Substitutions in an antibody Fv modelled against a Moraxella cuniculi phage tail assembly chaperone

The target was the phage tail assembly chaperone protein (E, or 41 or 14) from Moraxella cuniculi DSM 21768, possibly a single domain of it.

Target sequence: MSKFTRDTLLKAIAKPAKPKQVTVGDQSFYIRKISVKEQSELAKLNDGKDADVFQGVANLALVGLSDEDGNQLLTTDDLDAVLQMPVEMLFGLADQINHFNGFNKTVETAEKN

Starting Fv, with heavy (H:) and light (L:) chains each numbered sequentially: VH: DVQLQESGPSLVKPSQTLSLTCSVTGDTINIYIWSWIRKFPGNRLEYMGYVLLRDFPYYNPSLKSRISITRDTSKNQYYLDLNSVTTEDTATYYCANLLGDYWGQGTLVTVSA VL: DIVLTQSPATLSVTPGNSVSLSCRASQSRKDKLHWYQQKSHESPRLLIKYVSELESGIPSRFRGRGRGTRFRLSINSVETEDFGMYFCQQSSGYSLTFGGGTKLEIK

Structure prediction before any mutation:
């Protein structure tokens, strides 16, 4: 086992988490773990004056969809395309991403503290 | 061709928990936002809250921590639990989707000693 | 919190006349303002989404307009089936609220 140094720790932290393969309808996708920074960016997107539930679901898909290596697949330029997805597919993906990231569990734990 | 039907007690005593069930039948493929709304005597409507996707709830702040909305996808049902009721909770309770065209017929719940 | 103020509380009208119902928001709602109708002994019914988008099956005599904090529902040539309660509702962010309602009744 190598010693923990600043450089060794930073390299380990930078490595993307393993993505999860999920199926929504008859389509297969990869979803990813969302970093603390990305969660903060999602919160800012969702606090916009034009934000609503539908845009919030779409923003989650933009950040949570992954390639096979755990890298983010889409960007904010793809928002309109994501909003045109079948509702079942978009909301099903968002449900899977939320569960993979434990977002409701995080809120519940904070409220108890 | 979606139908929603409320069921539960029509009379609840003060300080008890009001528990209602919404049963959903028909093609629900495009319905992912499950809500409860109530109508008070005097014709005021209150949006109580909704569950987004499987288990991500949003609640009216006026109901604070005494409300819970949950769903059971295996039964096509979702539920309202309202704790510590008072006579001011007497209302007709509706289940509905958020911005869709589907509403239950409503169920009158009276809170009385 | 967002407050939606509807006026008047009651509007009496003779069938055939036109009416306009007001909804004022305490903060800007942009296009996240919707209108519902509830007739006696019926469940609420969505009439108009996003200020002006008429729902399928709703007669064209209903028209929504507005921007910012001021919104109106117009009914051109009121019919006897139109009497009942009318509510505005906002969906900005994740919080949803209804206005206090306007009762449309026969004069």
């Amino acid at each position: 086992m190598s010693k923990f140094t600043r450089d060794t720790l930073l390299k380990a932290i930078a490595k993307p988490a393993k993505p999860k393969q999920v199926t929504v309808g008859d389509q297969s996708f990869y979803i990813r773990k969302i970093s603390v920074k990305e969660q903060s960016e999602l919160a800012k997107l969702n606090d916009g004056k034009d934000a609503d539930v539908f845009q919030g679901v779409a923003n989650l898909a933009l950040v949570g969809l992954s390639d096979e290596d755990g890298n983010q697949l889409l960007t904010t330029d793809d928002l309109d395309a994501v909003l045109q997805m079948p509702v079942e597919m978009l909301f099903g993906l968002a449900d899977q991403i939320n569960h993979f990231n434990g977002f409701n569990k995080t809120v519940e734990t904070a409220e108890k503290n | 061709d979606v139908q929603l039907q409320e069921s539960g007690p029509s009379l609840v005593k003060p300080s008890q928990t009001l528990s209602l069930t919404c049963s959903v039948t028909g093609d629900t493929i495009n319905i992912y936002i499950w809500s409860w709304i109530r109508k008070f005597p005097g014709n005021r409507l209150e949006y109580m809250g909704y569950v987004l996707l499987r288990d991500f709830p949003y609640y009216n702040p006026s109901l604070k921590s005494r409300i819970s909305i949950t769903r059971d996808t295996s039964k096509n049902q979702y539920y309202l639990d309202l704790n510590s009721v008072t006579t001011e909770d007497t209302a007709t309770y509706y289940c509905a989707n958020l911005l869709g065209d589907y509403w239950g017929q409503g169920t009158l719940v009276t809170v009385s000693a | 919190d967002i407050v939606l103020t509807q006026s008047p509380a009651t509007l009496s009208v003779t069938p055939g006349n036109s009416v306009s119902l007001s909804c004022r928001a305490s903060q800007s709602r942009k296009d996240k303002l919707h209108w519902y109708q509830q007739k006696s002994h019926e469940s609420p019914r969505l009439l108009i989404k996003y200020v002006s988008e008429l729902e399928s099956g709703i007669p064209s005599r209903f028209r929504g307009r507005g921007r910012g904090t001021r919104f109106r529902l117009s009914i051109n040539s009121v019919e006897t089936e139109d009497f009942g309660m009318y509510f505005c509702q906002q969906s900005s962010g994740y919080s949803l609220t209804f206005g206090g309602g306007t009762k449309l009744e026969i004069k």

All structures were computed, not measured, and every effect on binding is a prediction drawn from them.

The first design placed methionines at H:Tyr32 (CDR-H1) and H:Phe56 (CDR-H2). Judged against the starting Fv, its predicted hold on the target was firmer. The tyrosine had rested on target Phe91 and the phenylalanine on target Asn104, whereas H:Met32 found no lasting partner and H:Met56 only grazed target Asn98. H:Leu53 gained packing on Asn98, but L:Asp31 approached the like-charged target Asp50. These contacts did not explain the gain, and neither substitution could be credited alone. The design became the running best.

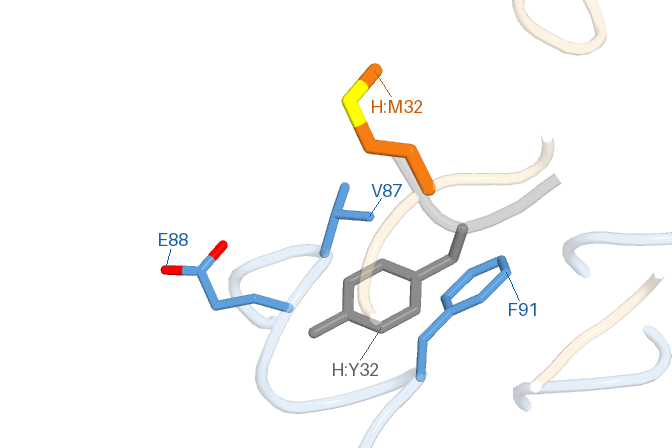
Methionine in place of H:Tyr32 near target Val87, Glu88 and Phe91, with the old side chain gray, the new one orange and target residues blue. Throughout, dashed lines are the polar contacts of just the one model drawn; the text goes by what most predictions agree on, which may be fewer bonds.

With glutamate in place of L:Tyr94 (CDR-L3), the predicted binding verdict was much worse. The tyrosine had packed against target Val53, and the variant could not be docked with confidence. A charged carboxylate was probably a poor replacement for an aromatic ring against this nonpolar side chain.

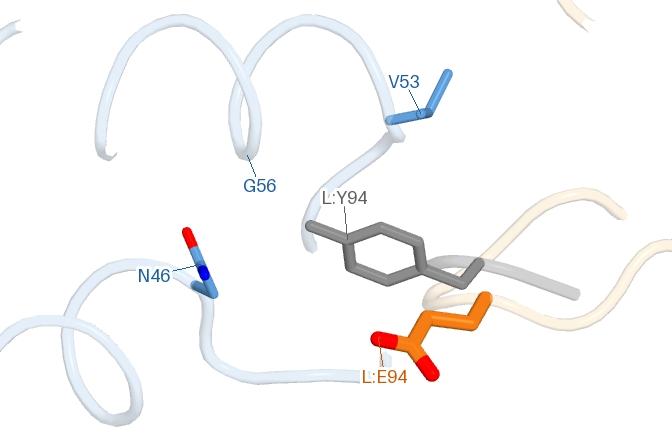
Glutamate in place of L:Tyr94, with target Asn46, Val53 and Gly56.

Given lysine in place of L:Tyr50 (CDR-L2), predicted binding dropped. The tyrosine had lightly touched target Asp52 and Phe54; the lysine formed no persistent contact, even with an acid nearby. H:Leu53 also lost its packing on target Phe91, and H:Asp55 its hydrogen bond to target Asn104. The ring may therefore have helped to seat the Fv.

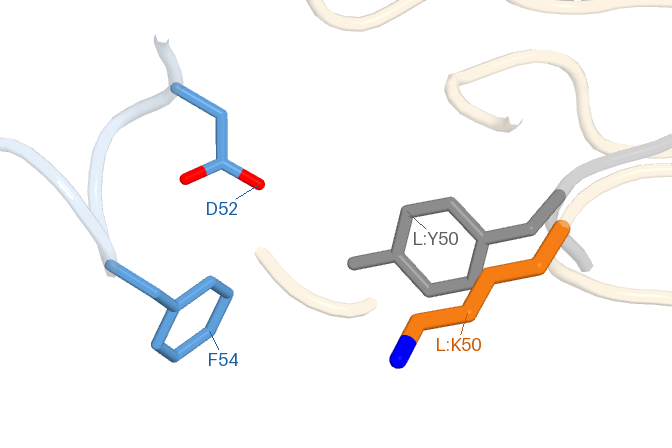
Lysine in place of L:Tyr50, with target Asp52 and Phe54.

With phenylalanine in place of H:Leu53 and tyrosine in place of H:Asp55, both in CDR-H2, the binder was expected to underperform the running best. On the target, H:Phe53 kept Ala94 and Asp95 and reached Val57, but gave up Phe91 and Asn98. H:Tyr55 merely brushed Asn104 and Lys105, where the aspartate had hydrogen-bonded to Asn104 and packed against it and Thr109. H:Arg54 lost its packing and backbone hydrogen bond with target Asp95, and H:Tyr50 left target Val53, suggesting that the larger rings had unsettled the loop.

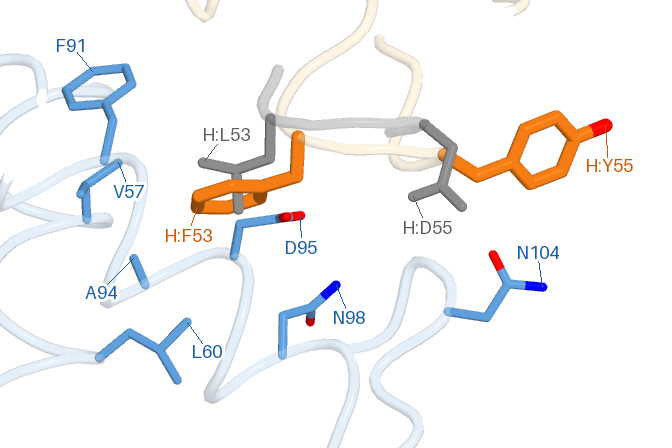
Phenylalanine in place of H:Leu53 and tyrosine in place of H:Asp55, with target Val57, Phe91, Asp95 and Asn104 among the residues drawn.

Valine in place of H:Asp55, introduced alone, seemed highly unfavorable to predicted binding. No reliable complex emerged. Valine is close to aspartate in size, but its nonpolar side chain cannot hydrogen-bond to target Asn104, a plausible cause of the loss.

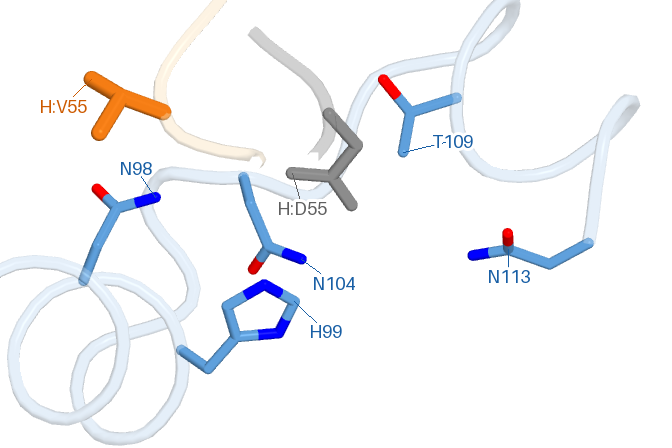
Valine in place of H:Asp55, overlaid on the earlier design's pose, near target Asn98, His99, Asn104 and Thr109.

When glycine stood in place of H:Asp55, the modelled hold on the target was far looser than that of the running best. The binding mode was again uncertain. Glycine removed the side chain that met target Asn104 and Thr109, and may have made the loop more flexible. With tyrosine and valine, this pointed to a need for a short polar side chain here.

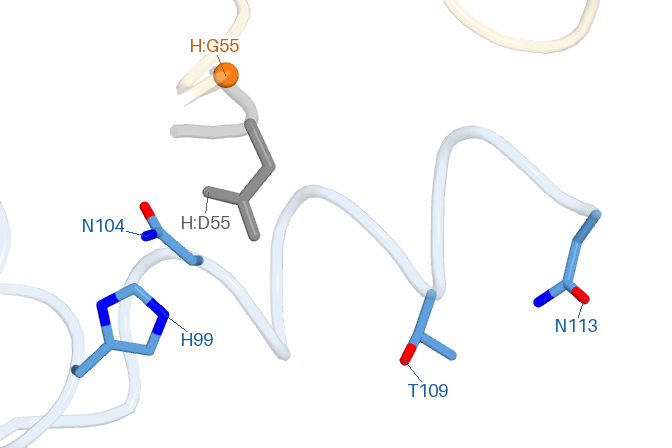
Glycine in place of H:Asp55, with target His99, Asn104, Thr109 and Asn113.

For arginine in place of H:Ile29 (CDR-H1) together with phenylalanine in place of H:Leu53, the computed verdict on binding was steady. The isoleucine had lacked a stable partner, and the arginine only skimmed target Glu88. H:Phe53 retained target Phe91, Ala94 and Asp95 while exchanging Asn98 for Val57. Elsewhere, gains such as H:Leu52 on target Phe91 came with losses such as H:Leu99 on target Phe54. Position 53 apparently accepted a larger hydrophobic residue, which cast suspicion on H:Tyr55 in the earlier pairing. Neither substitution was kept.

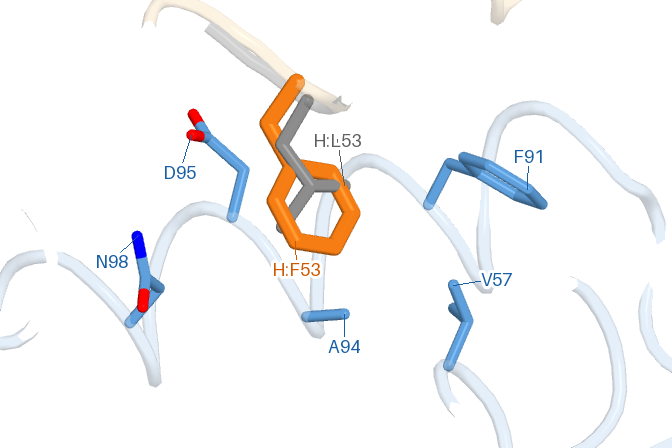
Phenylalanine in place of H:Leu53, with target Val57, Phe91, Ala94, Asp95 and Asn98.

Given tryptophan in place of L:Tyr50 and tyrosine in place of L:Ser91 (CDR-L3), predicted binding fell sharply. Both original residues had lain at the edge of contact with target Asp52, and L:Tyr50 with Phe54 as well. The variant had no dependable placement. The added bulk may have caused crowding, although the two effects could not be separated.

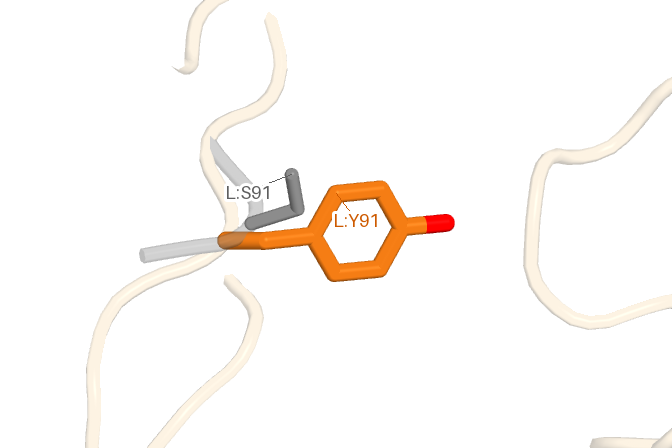
Tyrosine in place of L:Ser91, overlaid on the earlier design's pose, with no target residue near enough to draw.

As long as tyrosine was included in place of H:Leu52 (CDR-H2), the binder was expected to outbind the running best. The leucine had packed on target Val53, while the tyrosine spanned Val53 and Val57, so its broad ring probably covered this nonpolar helical surface more fully. H:Asn30, H:Met32 and H:Ile33 gained packing on target Val87, Glu88 and Phe54, respectively, although H:Leu53, H:Leu98 and H:Leu99 each lost a hydrophobic contact. This design became the running best.

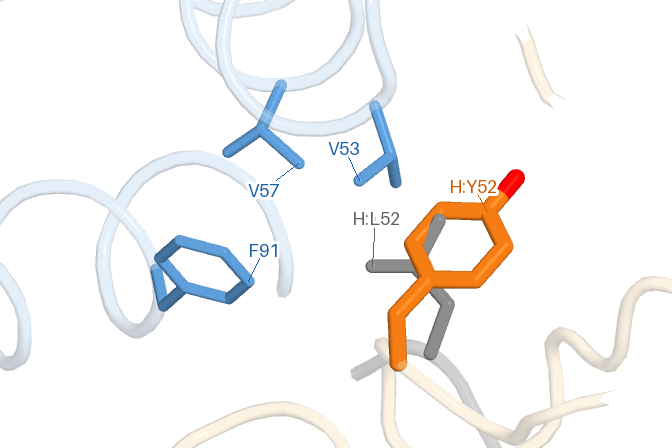
Tyrosine in place of H:Leu52, with target Val53, Val57 and Phe91.

Glutamine in place of H:Arg54 (CDR-H2) appeared inconsequential for predicted binding. The arginine had packed on target Asp95 and His99, with a salt bridge to the former and a hydrogen bond to the latter. Glutamine preserved only the backbone hydrogen bond to Asp95, and H:Leu53 shifted from target Asn98 to Val57. The salt bridge seemed dispensable, perhaps because solvent-exposed ion pairs often contribute little. Arginine was retained.

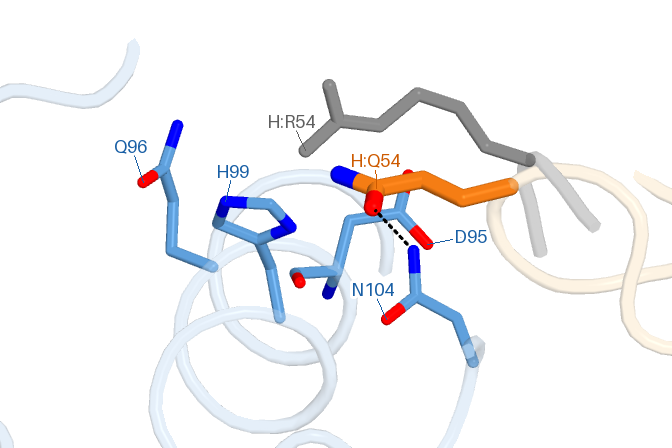
Glutamine in place of H:Arg54, with target Asp95, Gln96, His99 and Asn104.

With valine in place of H:Ile29 and aspartate in place of H:Leu53, the predicted grip was much looser than in the running best. In that reference, the isoleucine packed on target Glu88 and the leucine on target Asp95 and Asn98; the variant yielded no trustworthy structure of the complex. Repulsion from Asp95 was a possible cause, but the valine's share was unknown.

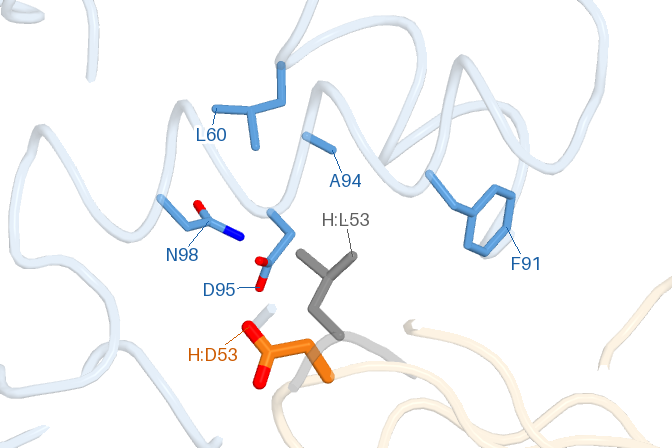
Aspartate in place of H:Leu53, with target Leu60, Phe91, Ala94, Asp95 and Asn98.

The predicted verdict for asparagine alone in place of H:Leu53 was markedly worsened binding. The model again failed to settle on an orientation. Because asparagine is neutral, charge repulsion could not account for both this result and the last. Loss of hydrophobic character beside target Phe91 and Ala94 fitted both, as well as the tolerance of phenylalanine.

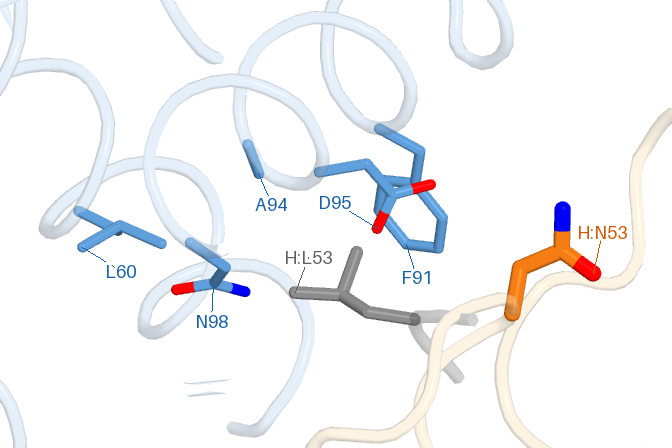
Asparagine in place of H:Leu53, with target Leu60, Phe91, Ala94, Asp95 and Asn98.

Given tyrosine in place of H:Leu98 (CDR-H3), predicted binding rose. The leucine had packed on target Phe54 alone, whereas the tyrosine also covered Val53, probably extending the buried nonpolar surface. H:Tyr52 and H:Leu53 gained packing on target Phe91, and L:Tyr94 on target Asn46. L:Lys32 lost its packing on target Asp52 but kept the salt bridge, and a backbone hydrogen bond from L:Gly93 to target Ala51 disappeared. The design was carried forward as the running best.

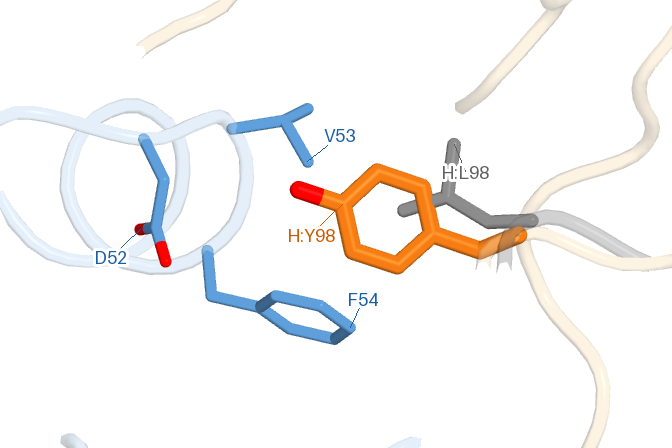
Tyrosine in place of H:Leu98, with target Asp52, Val53 and Phe54.

Carrying arginine in place of H:Ile29 on its own, the binder was expected to track the running best closely. Both side chains only glanced target Glu88, and no salt bridge formed despite the opposite charges. L:Tyr94 lost its contact with target Asn46. Position 29 appeared peripheral, and isoleucine remained.

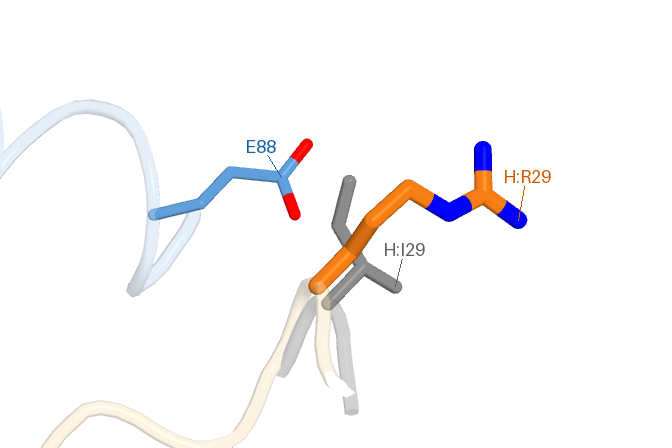
Arginine in place of H:Ile29, with target Glu88.

Tyrosine in place of H:Arg54 seemed strongly detrimental to predicted binding. It kept the backbone hydrogen bond to target Asp95 and the packing on Asp95 and His99, but not the salt bridge. H:Leu53 gained target Val57, and L:Tyr94 lost target Asn46. Since glutamine had shed the same salt bridge without cost, the contacts did not explain so large a drop. A rigid ring may have suited this polar site less well than a flexible side chain.

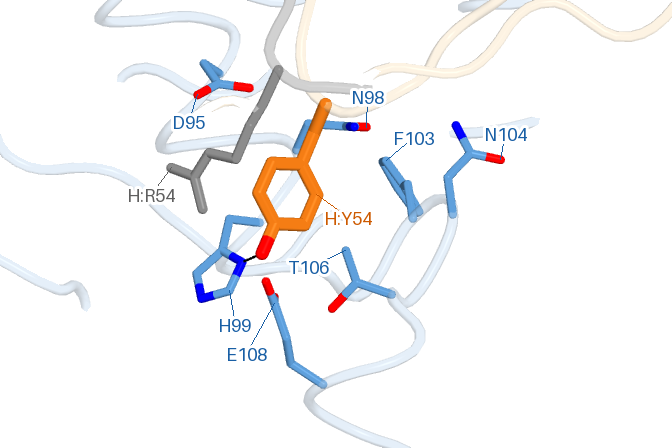
Tyrosine in place of H:Arg54, with target Asp95, Asn98, His99, Phe103 and Asn104 among the residues drawn.

With leucine back in place of H:Tyr98 and asparagine in place of L:Lys32 (CDR-L1), the computed hold was far weaker than that of the running best. H:Leu98 kept target Phe54 but lost Val53, and L:Asn32 offered target Asp52 a hydrogen bond instead of a salt bridge. H:Tyr52 and H:Leu53 came away from target Phe91, and L:Tyr94 from target Ala51, though L:Gly93 regained its bond to Ala51. The reversion undid an earlier gain, and losing the positive charge probably added to the cost.

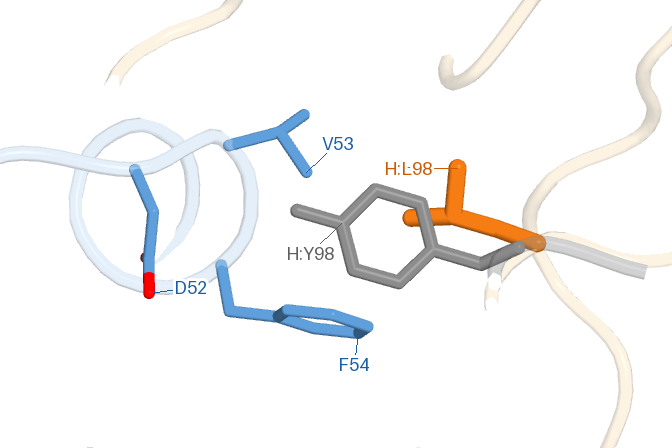
Leucine in place of H:Tyr98, with target Asp52, Val53 and Phe54.

For threonine in place of L:Tyr94, the predicted verdict was a large loss of binding. The tyrosine had lain across target Asn46, Ala51, Asp52 and Val53, and the variant could not be positioned reliably. As both neutral threonine and charged glutamate fared poorly, the missing ring was the likeliest shared cause.

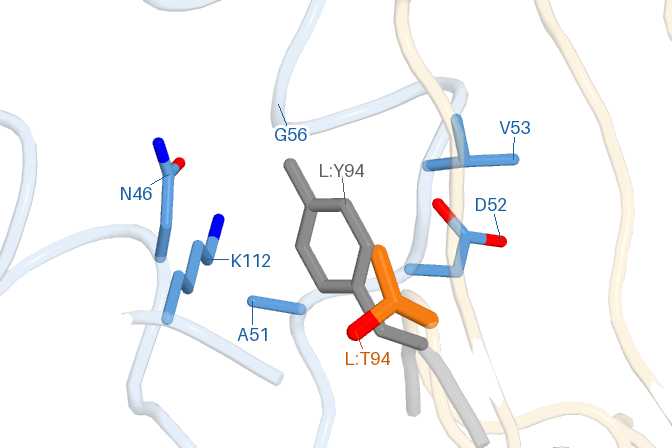
Threonine in place of L:Tyr94, overlaid on the earlier design's pose, near target Asn46, Ala51, Asp52 and Val53.

The best design overall carried methionines in place of H:Tyr32 and H:Phe56, and tyrosines in place of H:Leu52 and H:Leu98. It was predicted to bind far better than the starting Fv, with moderate confidence in the modelled interface.

Final Fv: VH: DVQLQESGPSLVKPSQTLSLTCSVTGDTINIMIWSWIRKFPGNRLEYMGYVYLRDMPYYNPSLKSRISITRDTSKNQYYLDLNSVTTEDTATYYCANYLGDYWGQGTLVTVSA VL: DIVLTQSPATLSVTPGNSVSLSCRASQSRKDKLHWYQQKSHESPRLLIKYVSELESGIPSRFRGRGRGTRFRLSINSVETEDFGMYFCQQSSGYSLTFGGGTKLEIK

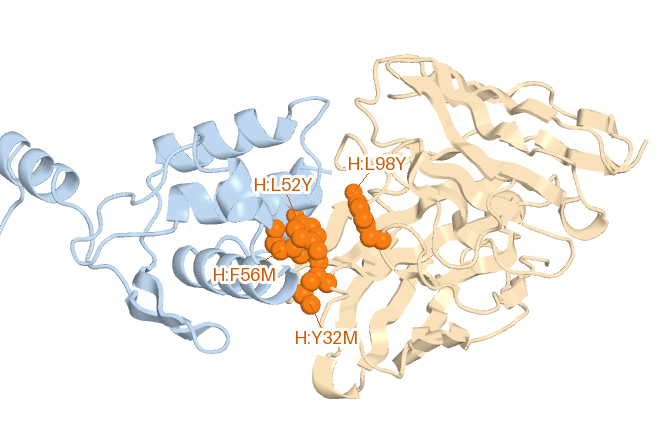
The whole final complex, with the target pale blue, the binder pale orange and side chains that differ from the start as orange spheres.

The predictions favored broad coverage of the nonpolar helical surface formed by target Val53, Phe54, Val57 and Phe91. Tyrosines at H:52, H:98 and L:94 carried this contact, joined by H:Tyr50, H:Ile33 and H:Met32, and H:53 called for a hydrophobic residue such as leucine or phenylalanine. At the polar margins, the models preferred aspartate at H:55 facing target Asn104 and a flexible polar side chain, arginine or glutamine, at H:54 beside target Asp95. L:Lys30 and L:Lys32 paired with the target's loop acids Asp50 and Asp52, although neither lysine was tested alone. The predictions argued against polar residues at H:53, tyrosine at H:54, replacement of H:Asp55, loss of the ring at L:94 or L:50, and enlarging L:50 and L:91 together.